# Editing a nanobody against a Providencia Sel1 repeat protein

The binder covered a mostly helical surface of a Sel1 repeat family protein from Providencia, where aromatic and aliphatic side chains sat among acidic ones. This account describes computed structures and binding effects; nothing was measured.

Target: MIALSYPLNSIYKKYANKPSDPMAQFYLAEMYFEGKGVSKNYSRAIEWYIKSANQGYADAQLELGYLYYYGDVIKQDKDKASELFKKACLNGIEDYDELCAEWR

Starting nanobody: QVQLVESGGGSVQAGGSLRLSCAASGNINSIRVYGWFRQGPGKEREGVASISNLFGSTYYTDSVKGRFTISQDNAKNTIYLQMNSLKPEDTAMYFCAGSLTASGLRPVEPLFSYWGRGTQVTVSS

Folding the sequences together gives this model.
Amino acid sequence: MIALSYPLNSIYKKYANKPSDPMAQFYLAEMYFEGKGVSKNYSRAIEWYIKSANQGYADAQLELGYLYYYGDVIKQDKDKASELFKKACLNGIEDYDELCAEWR
Amino acid sequence: QVQLVESGGGSVQAGGSLRLSCAASGNINSIRVYGWFRQGPGKEREGVASISNLFGSTYYTDSVKGRFTISQDNAKNTIYLQMNSLKPEDTAMYFCAGSLTASGLRPVEPLFSYWGRGTQVTVSS
């Protein structure tokens, strides 16, 4: 456990067996994607991003959109990426005004 | 792995300008956000400006809005910080950083995974 990820470790422990909260799912995905407090695991990260994005969590929709756009750890699908970017904007992603201008 | 190398720091009189550069190499498609952070004497490191790798969306802390501009040259894989109207309080070590999460557009240190070694900026009155 690293000091900067202490709250993320607490969220992992709290939600690892009860993953219904979309924000917790997003943090779990980030932990697996970066290997923070757990071994890096892209397959698990993607599973948690999908669960969170399916619940409308804008940060997860944006991140999953990035993954489909570049295709590094999931098969590239730029149409899916664009749909997810739009969903993130409609679900209130903050600070991405330039991305979201056409839908706001 | 991503490597970030800053350049362009130096000494300048108040009111002057400097342009910092950050050359990025390695697996740079993993980077969602590039940020500039700074650490002044006796202060914690703080986010100054950031830019989205894909969308060009930017963020600036209030103290630099209108004076600093972050930009990106994808052909050179280089991120710039144009610093105009410099003030003595801008004196700091400036760090280029990369975040693997799009949430890093609001730049807070724990969201950034890759860091340069920093370049010193000194603004004299």

Numbering runs sequentially along each chain, without an antibody scheme. Every edit was made in the binder and compared with the parent sequence, meaning the best design at that point.

## The central tyrosines and CDR3

Ser52 to Ala, in CDR2, raised predicted binding. Serine had hydrogen-bonded to target Tyr66, whereas alanine packed against target Tyr96, and binder Asn53 gained a backbone hydrogen bond to Tyr66. Although other backbone bonds were lost, a methyl group apparently suited this aromatic setting. The edit was kept.

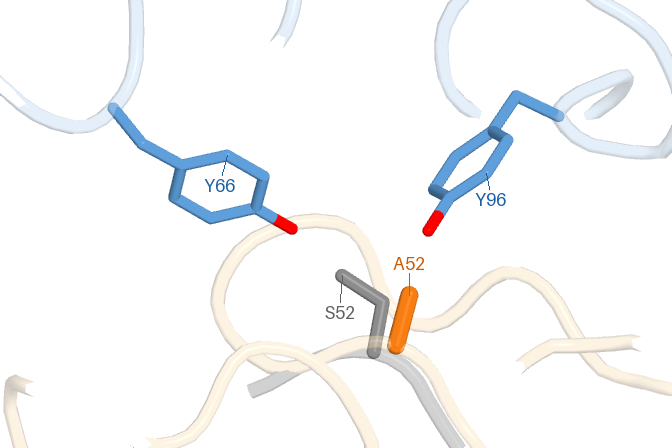
Ser52 to Ala near target Tyr66 and Tyr96, with the old side chain gray, the new one orange and target residues blue. These views use one predicted model apiece and draw its polar contacts as dashes; some don't hold up in repeat predictions, and the text doesn't count them.

Changing Pro107 to Leu in CDR3 left the modelled grip about the same. Neither residue held a steady contact with the target, so the added hydrophobic surface had no evident partner. Proline stayed.

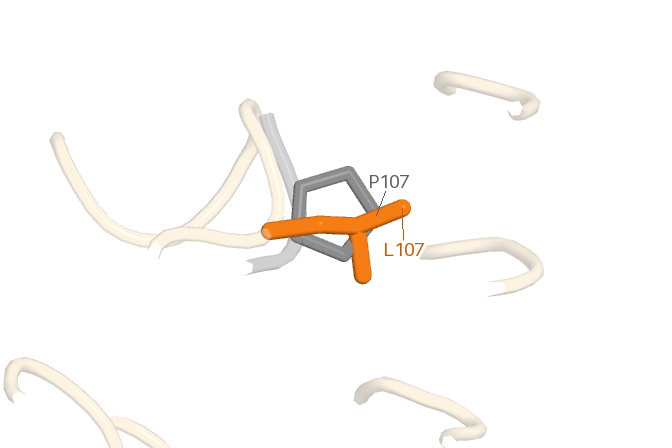
Pro107 to Leu, with no target residue close enough to draw.

After Arg32 to Asn in CDR1, the binder was predicted to bind far more loosely. Arginine had formed a salt bridge with target Glu63 and lain against Tyr66. The variant could not be placed reliably, so I can only infer that a short, polar amide was a poor partner for that ring.

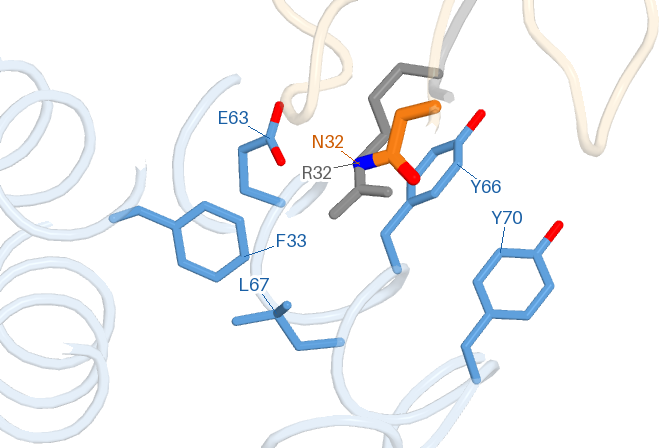
Arg32 to Asn, with target Phe33, Glu63, Tyr66, Leu67 and Tyr70.

The Val108 to Asn variant, in CDR3, was expected to bind more tightly than the parent sequence. Neither side chain touched the target consistently, so the contacts did not explain the gain. Asn108 was carried forward.

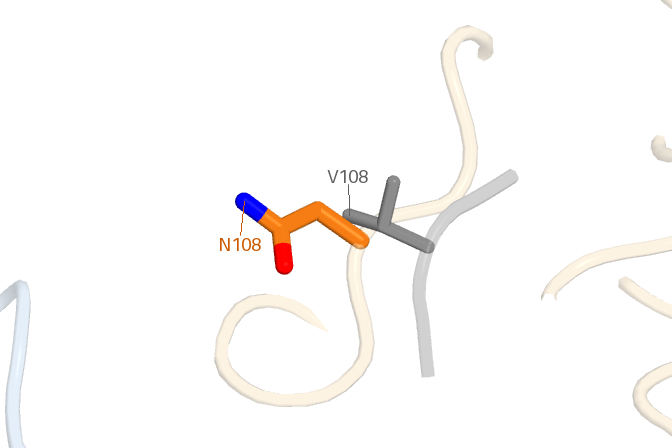
Val108 to Asn, with no target residue within drawing range.

With Asn53 to Pro in CDR2 and Thr101 to Leu in CDR3 together, computed binding came out stronger. Position 53 gave up hydrogen bonds to target Tyr66 and Tyr70, while position 101 went from hydrogen-bonding with target Glu30 to packing against it. Binder Ala102 regained packing on Tyr66 and a backbone bond to target Glu63. Proline may have stiffened its loop, or leucine may have covered more surface, but neither edit was tested alone. Both were kept.

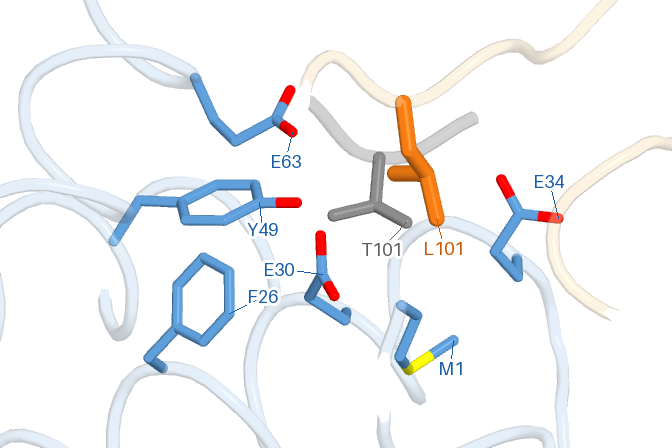
Thr101 to Leu, with target Met1, Phe26, Glu30, Glu34, Tyr49 and Glu63.

## The CDR2 tip

Ser57 to Leu sent predicted binding sharply down. Serine had packed on target Tyr96 and hydrogen-bonded to Glu98. Leucine reached Tyr96 and Leu99 but could not make that bond, and binder Ala52 lost touch with Tyr96. The site seemed to call for a small polar group.

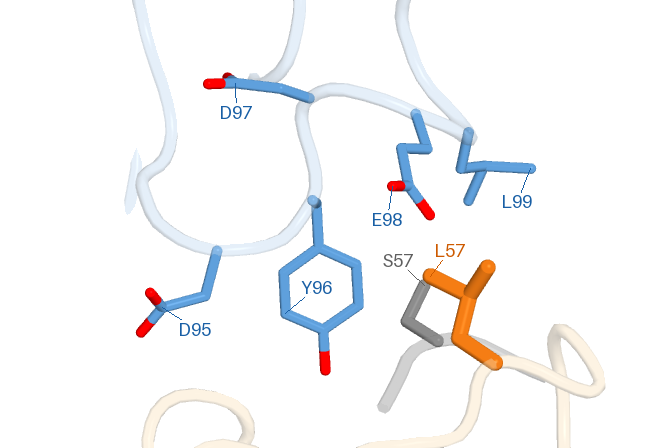
Ser57 to Leu beside target Asp95 through Leu99.

Replacing Leu54 with Gly greatly loosened the modelled grip. Leucine had nestled against target Tyr66, Tyr69 and Phe85, whereas glycine only grazed Tyr70. Binder Phe55 also left target Tyr96, and binder Ser57 lost its bond to Glu98. Removing the side chain probably both emptied an aromatic patch and unsettled the loop.

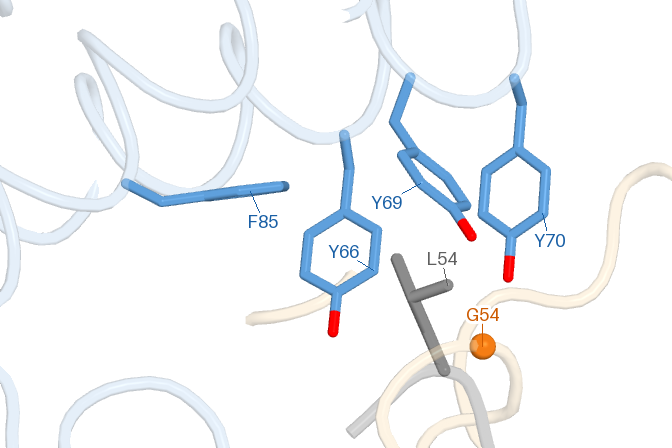
Leu54 to Gly, with target Tyr66, Tyr69, Tyr70 and Phe85.

## The acidic edges and the aromatic patch

After Ser113 to Asp in CDR3, the binder was predicted to bind tighter. Serine had only brushed target Glu34, and aspartate put a like charge near it, which would normally be unfavorable. Elsewhere, binder Arg32 gained a salt bridge to target Asp72, and binder Leu101 packed on target Phe33, so the benefit may have been indirect. Asp113 joined the parent sequence.

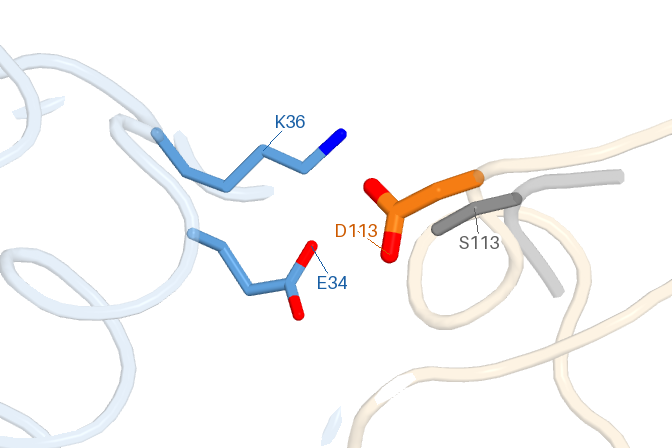
Ser113 to Asp near target Glu34 and Lys36.

The Ala52 to Tyr variant was expected to bind far less tightly. Alanine had fitted against target Tyr96, but tyrosine yielded no trustworthy binding geometry. A space that accepted serine and favored alanine was probably too tight for a ring.

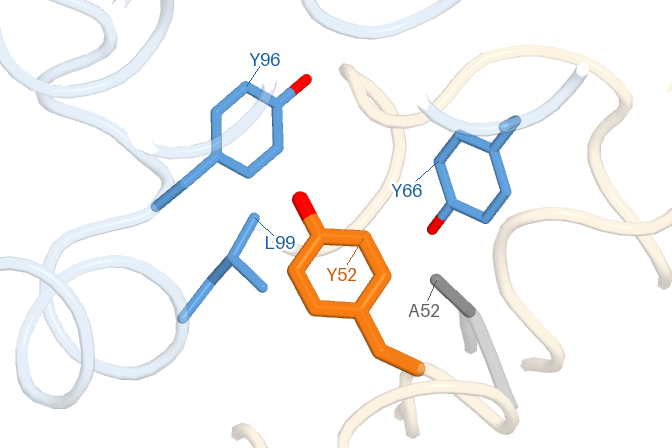
Ala52 to Tyr, with target Tyr66, Tyr96 and Leu99.

For Tyr59 to Gln in CDR2, computed binding roughly matched the parent sequence. Tyrosine had scarcely reached target Asp95, while glutamine packed against it and formed a hydrogen bond. Such a bond may do little more than replace one to water. Tyrosine was retained.

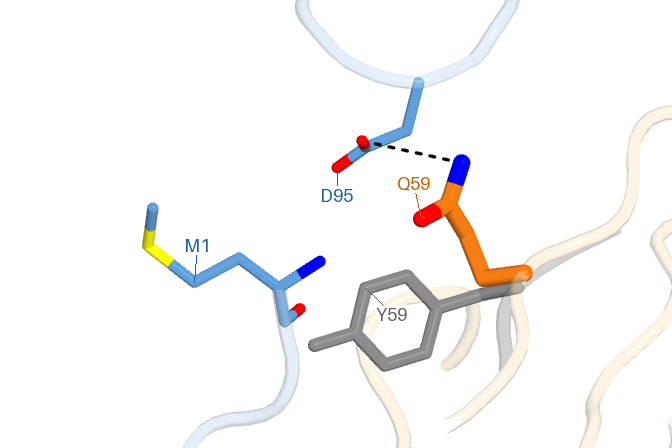
Tyr59 to Gln, with target Met1 and Asp95.

Leu54 to Pro lowered predicted binding. Proline kept leucine's contact with target Tyr69 but not those with Tyr66 and Phe85, and binder Phe55 slipped off Tyr66 and Tyr96. The drop was smaller than with glycine, consistent with proline partly filling the patch.

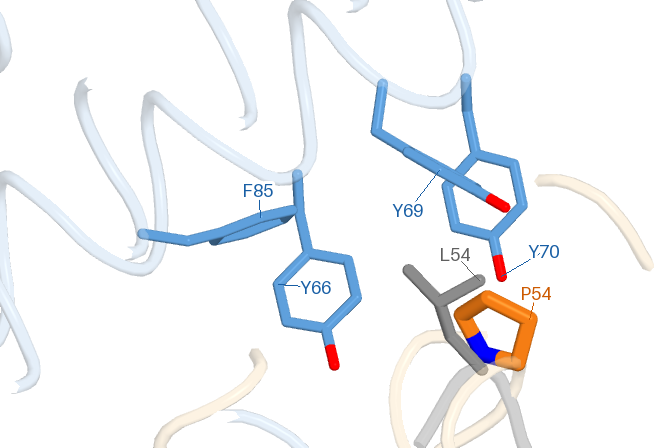
Leu54 to Pro, with target Tyr66, Tyr69, Tyr70 and Phe85.

Swapping Arg32 for Ile kept the modelled grip about as it was. Isoleucine gave up the salt bridge to target Asp72 but still packed on Tyr66 and added Tyr70, while binder Phe55 shifted off Tyr66 and Tyr96. Alongside the asparagine result on an earlier parent sequence, this suggested that nonpolar contact could stand in for the charge. Arginine stayed.

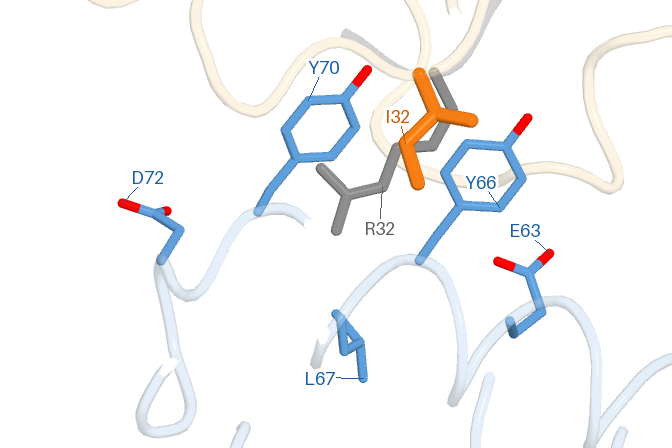
Arg32 to Ile, with target Glu63, Tyr66, Leu67, Tyr70 and Asp72.

After Phe55 to Met in CDR2, the binder was predicted to bind more loosely. Phenylalanine had spanned target Tyr66, Phe85, Tyr96 and Leu99, and methionine held only Leu99. A flexible hydrophobic chain apparently could not substitute for a flat ring among other rings.

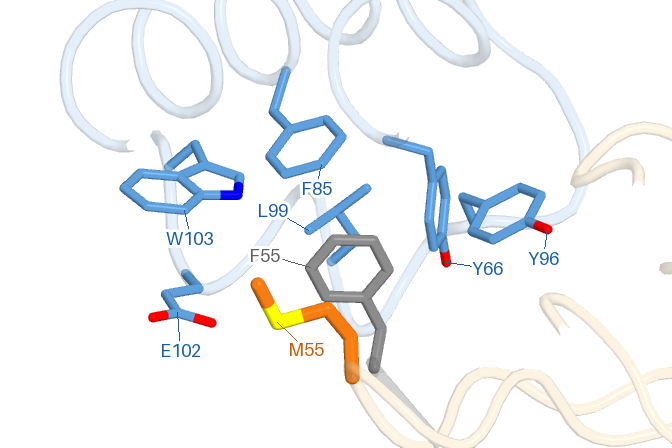
Phe55 to Met, with target Tyr66, Phe85, Tyr96, Leu99, Glu102 and Trp103.

## The rim along CDR3 and CDR2

The Pro110 to Thr variant, in CDR3, was expected to bind about as well as the parent sequence. Packing on target Tyr6 gave way to a backbone hydrogen bond with Lys36, seemingly an even trade. The edit was not adopted.

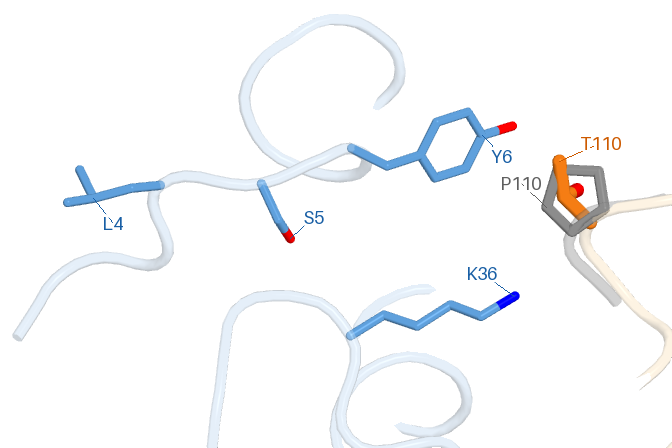
Pro110 to Thr, with target Leu4, Ser5, Tyr6 and Lys36.

When Ser57 to Leu was tried again, now with Asp113 in the binder, computed binding was far weaker. Serine had still been contacting target Tyr96 and Glu98, and this time the leucine variant had no dependable placement. That reinforced the case for a small hydrogen-bonding residue.

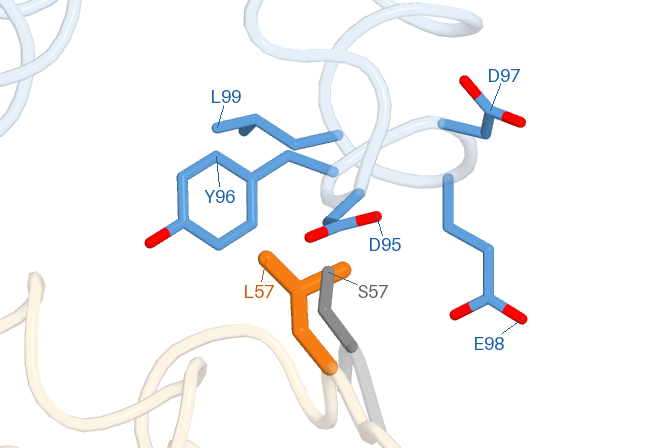
Ser57 to Leu on the later parent sequence, beside target Asp95 through Leu99.

Asn108 to Ser left predicted binding essentially unchanged, and neither residue engaged the target steadily. With asparagine earlier beating valine, the position may simply have preferred a polar side chain facing solvent. Asparagine stayed.

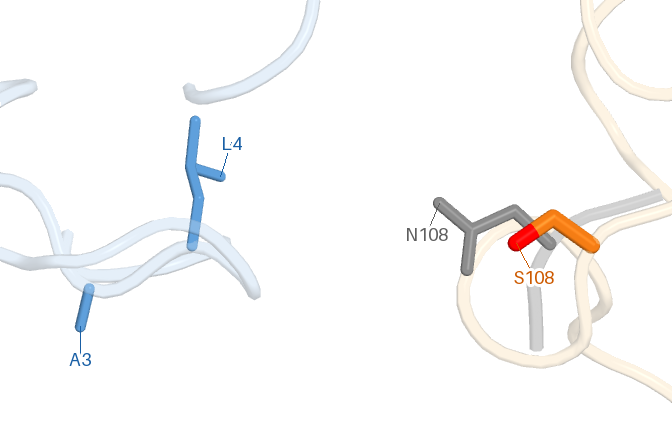
Asn108 to Ser near target Ala3 and Leu4.

Combining Leu105 to Val and Leu111 to Phe in CDR3 loosened the modelled grip. The shorter valine kept target Tyr96 but lost Asp95, and phenylalanine traded target Tyr6 for Leu8 and Lys36. Binder Leu54 also lost target Phe85. The decline could not be pinned on either edit, and neither was kept.

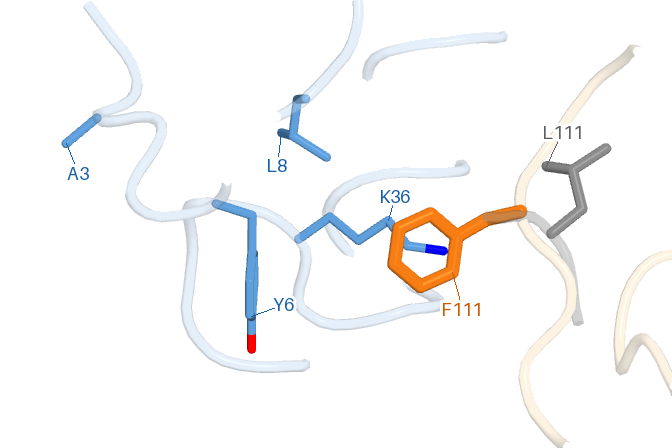
Leu111 to Phe, with target Ala3, Tyr6, Leu8 and Lys36.

## What the target wanted

The best design carried Ser52 to Ala, Asn53 to Pro, Thr101 to Leu, Val108 to Asn and Ser113 to Asp. It was predicted to bind far better than the start, with a confidently modelled interface.

Final nanobody: QVQLVESGGGSVQAGGSLRLSCAASGNINSIRVYGWFRQGPGKEREGVASIAPLFGSTYYTDSVKGRFTISQDNAKNTIYLQMNSLKPEDTAMYFCAGSLLASGLRPNEPLFDYWGRGTQVTVSS

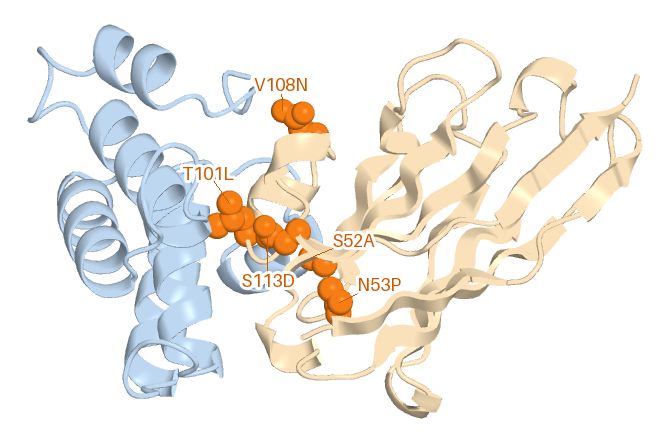
The final complex, with the target pale blue, the binder pale orange and side chains that differ from the start as orange spheres.

The predictions favored a close fit between CDR2 and the target's Tyr66, Tyr69, Phe85, Tyr96 and Leu99. On the binder, that meant a tiny side chain at 52, leucine at 54, an aromatic ring at 55, and a small polar residue at 57 to reach target Glu98. Binder position 32 did well with arginine or isoleucine packed against target Tyr66.

In CDR3, Leu101 lay across target Glu30, Phe33, Glu34 and Glu63, Ala102 and Ser103 hydrogen-bonded to target Glu63, Leu105 covered target Asp95 and Tyr96, and Arg106 paired with target Glu94 and Asp95. None of these was tested singly. The predictions also favored a polar residue at binder position 108 and, less intuitively, aspartate at 113, while 59, 107 and 110 tolerated the substitutions tried.

The changes to avoid, as modelled, were bulk at 52 or 57, a smaller side chain at 54, loss of the ring at 55, a short polar residue at 32, and Val105 combined with Phe111.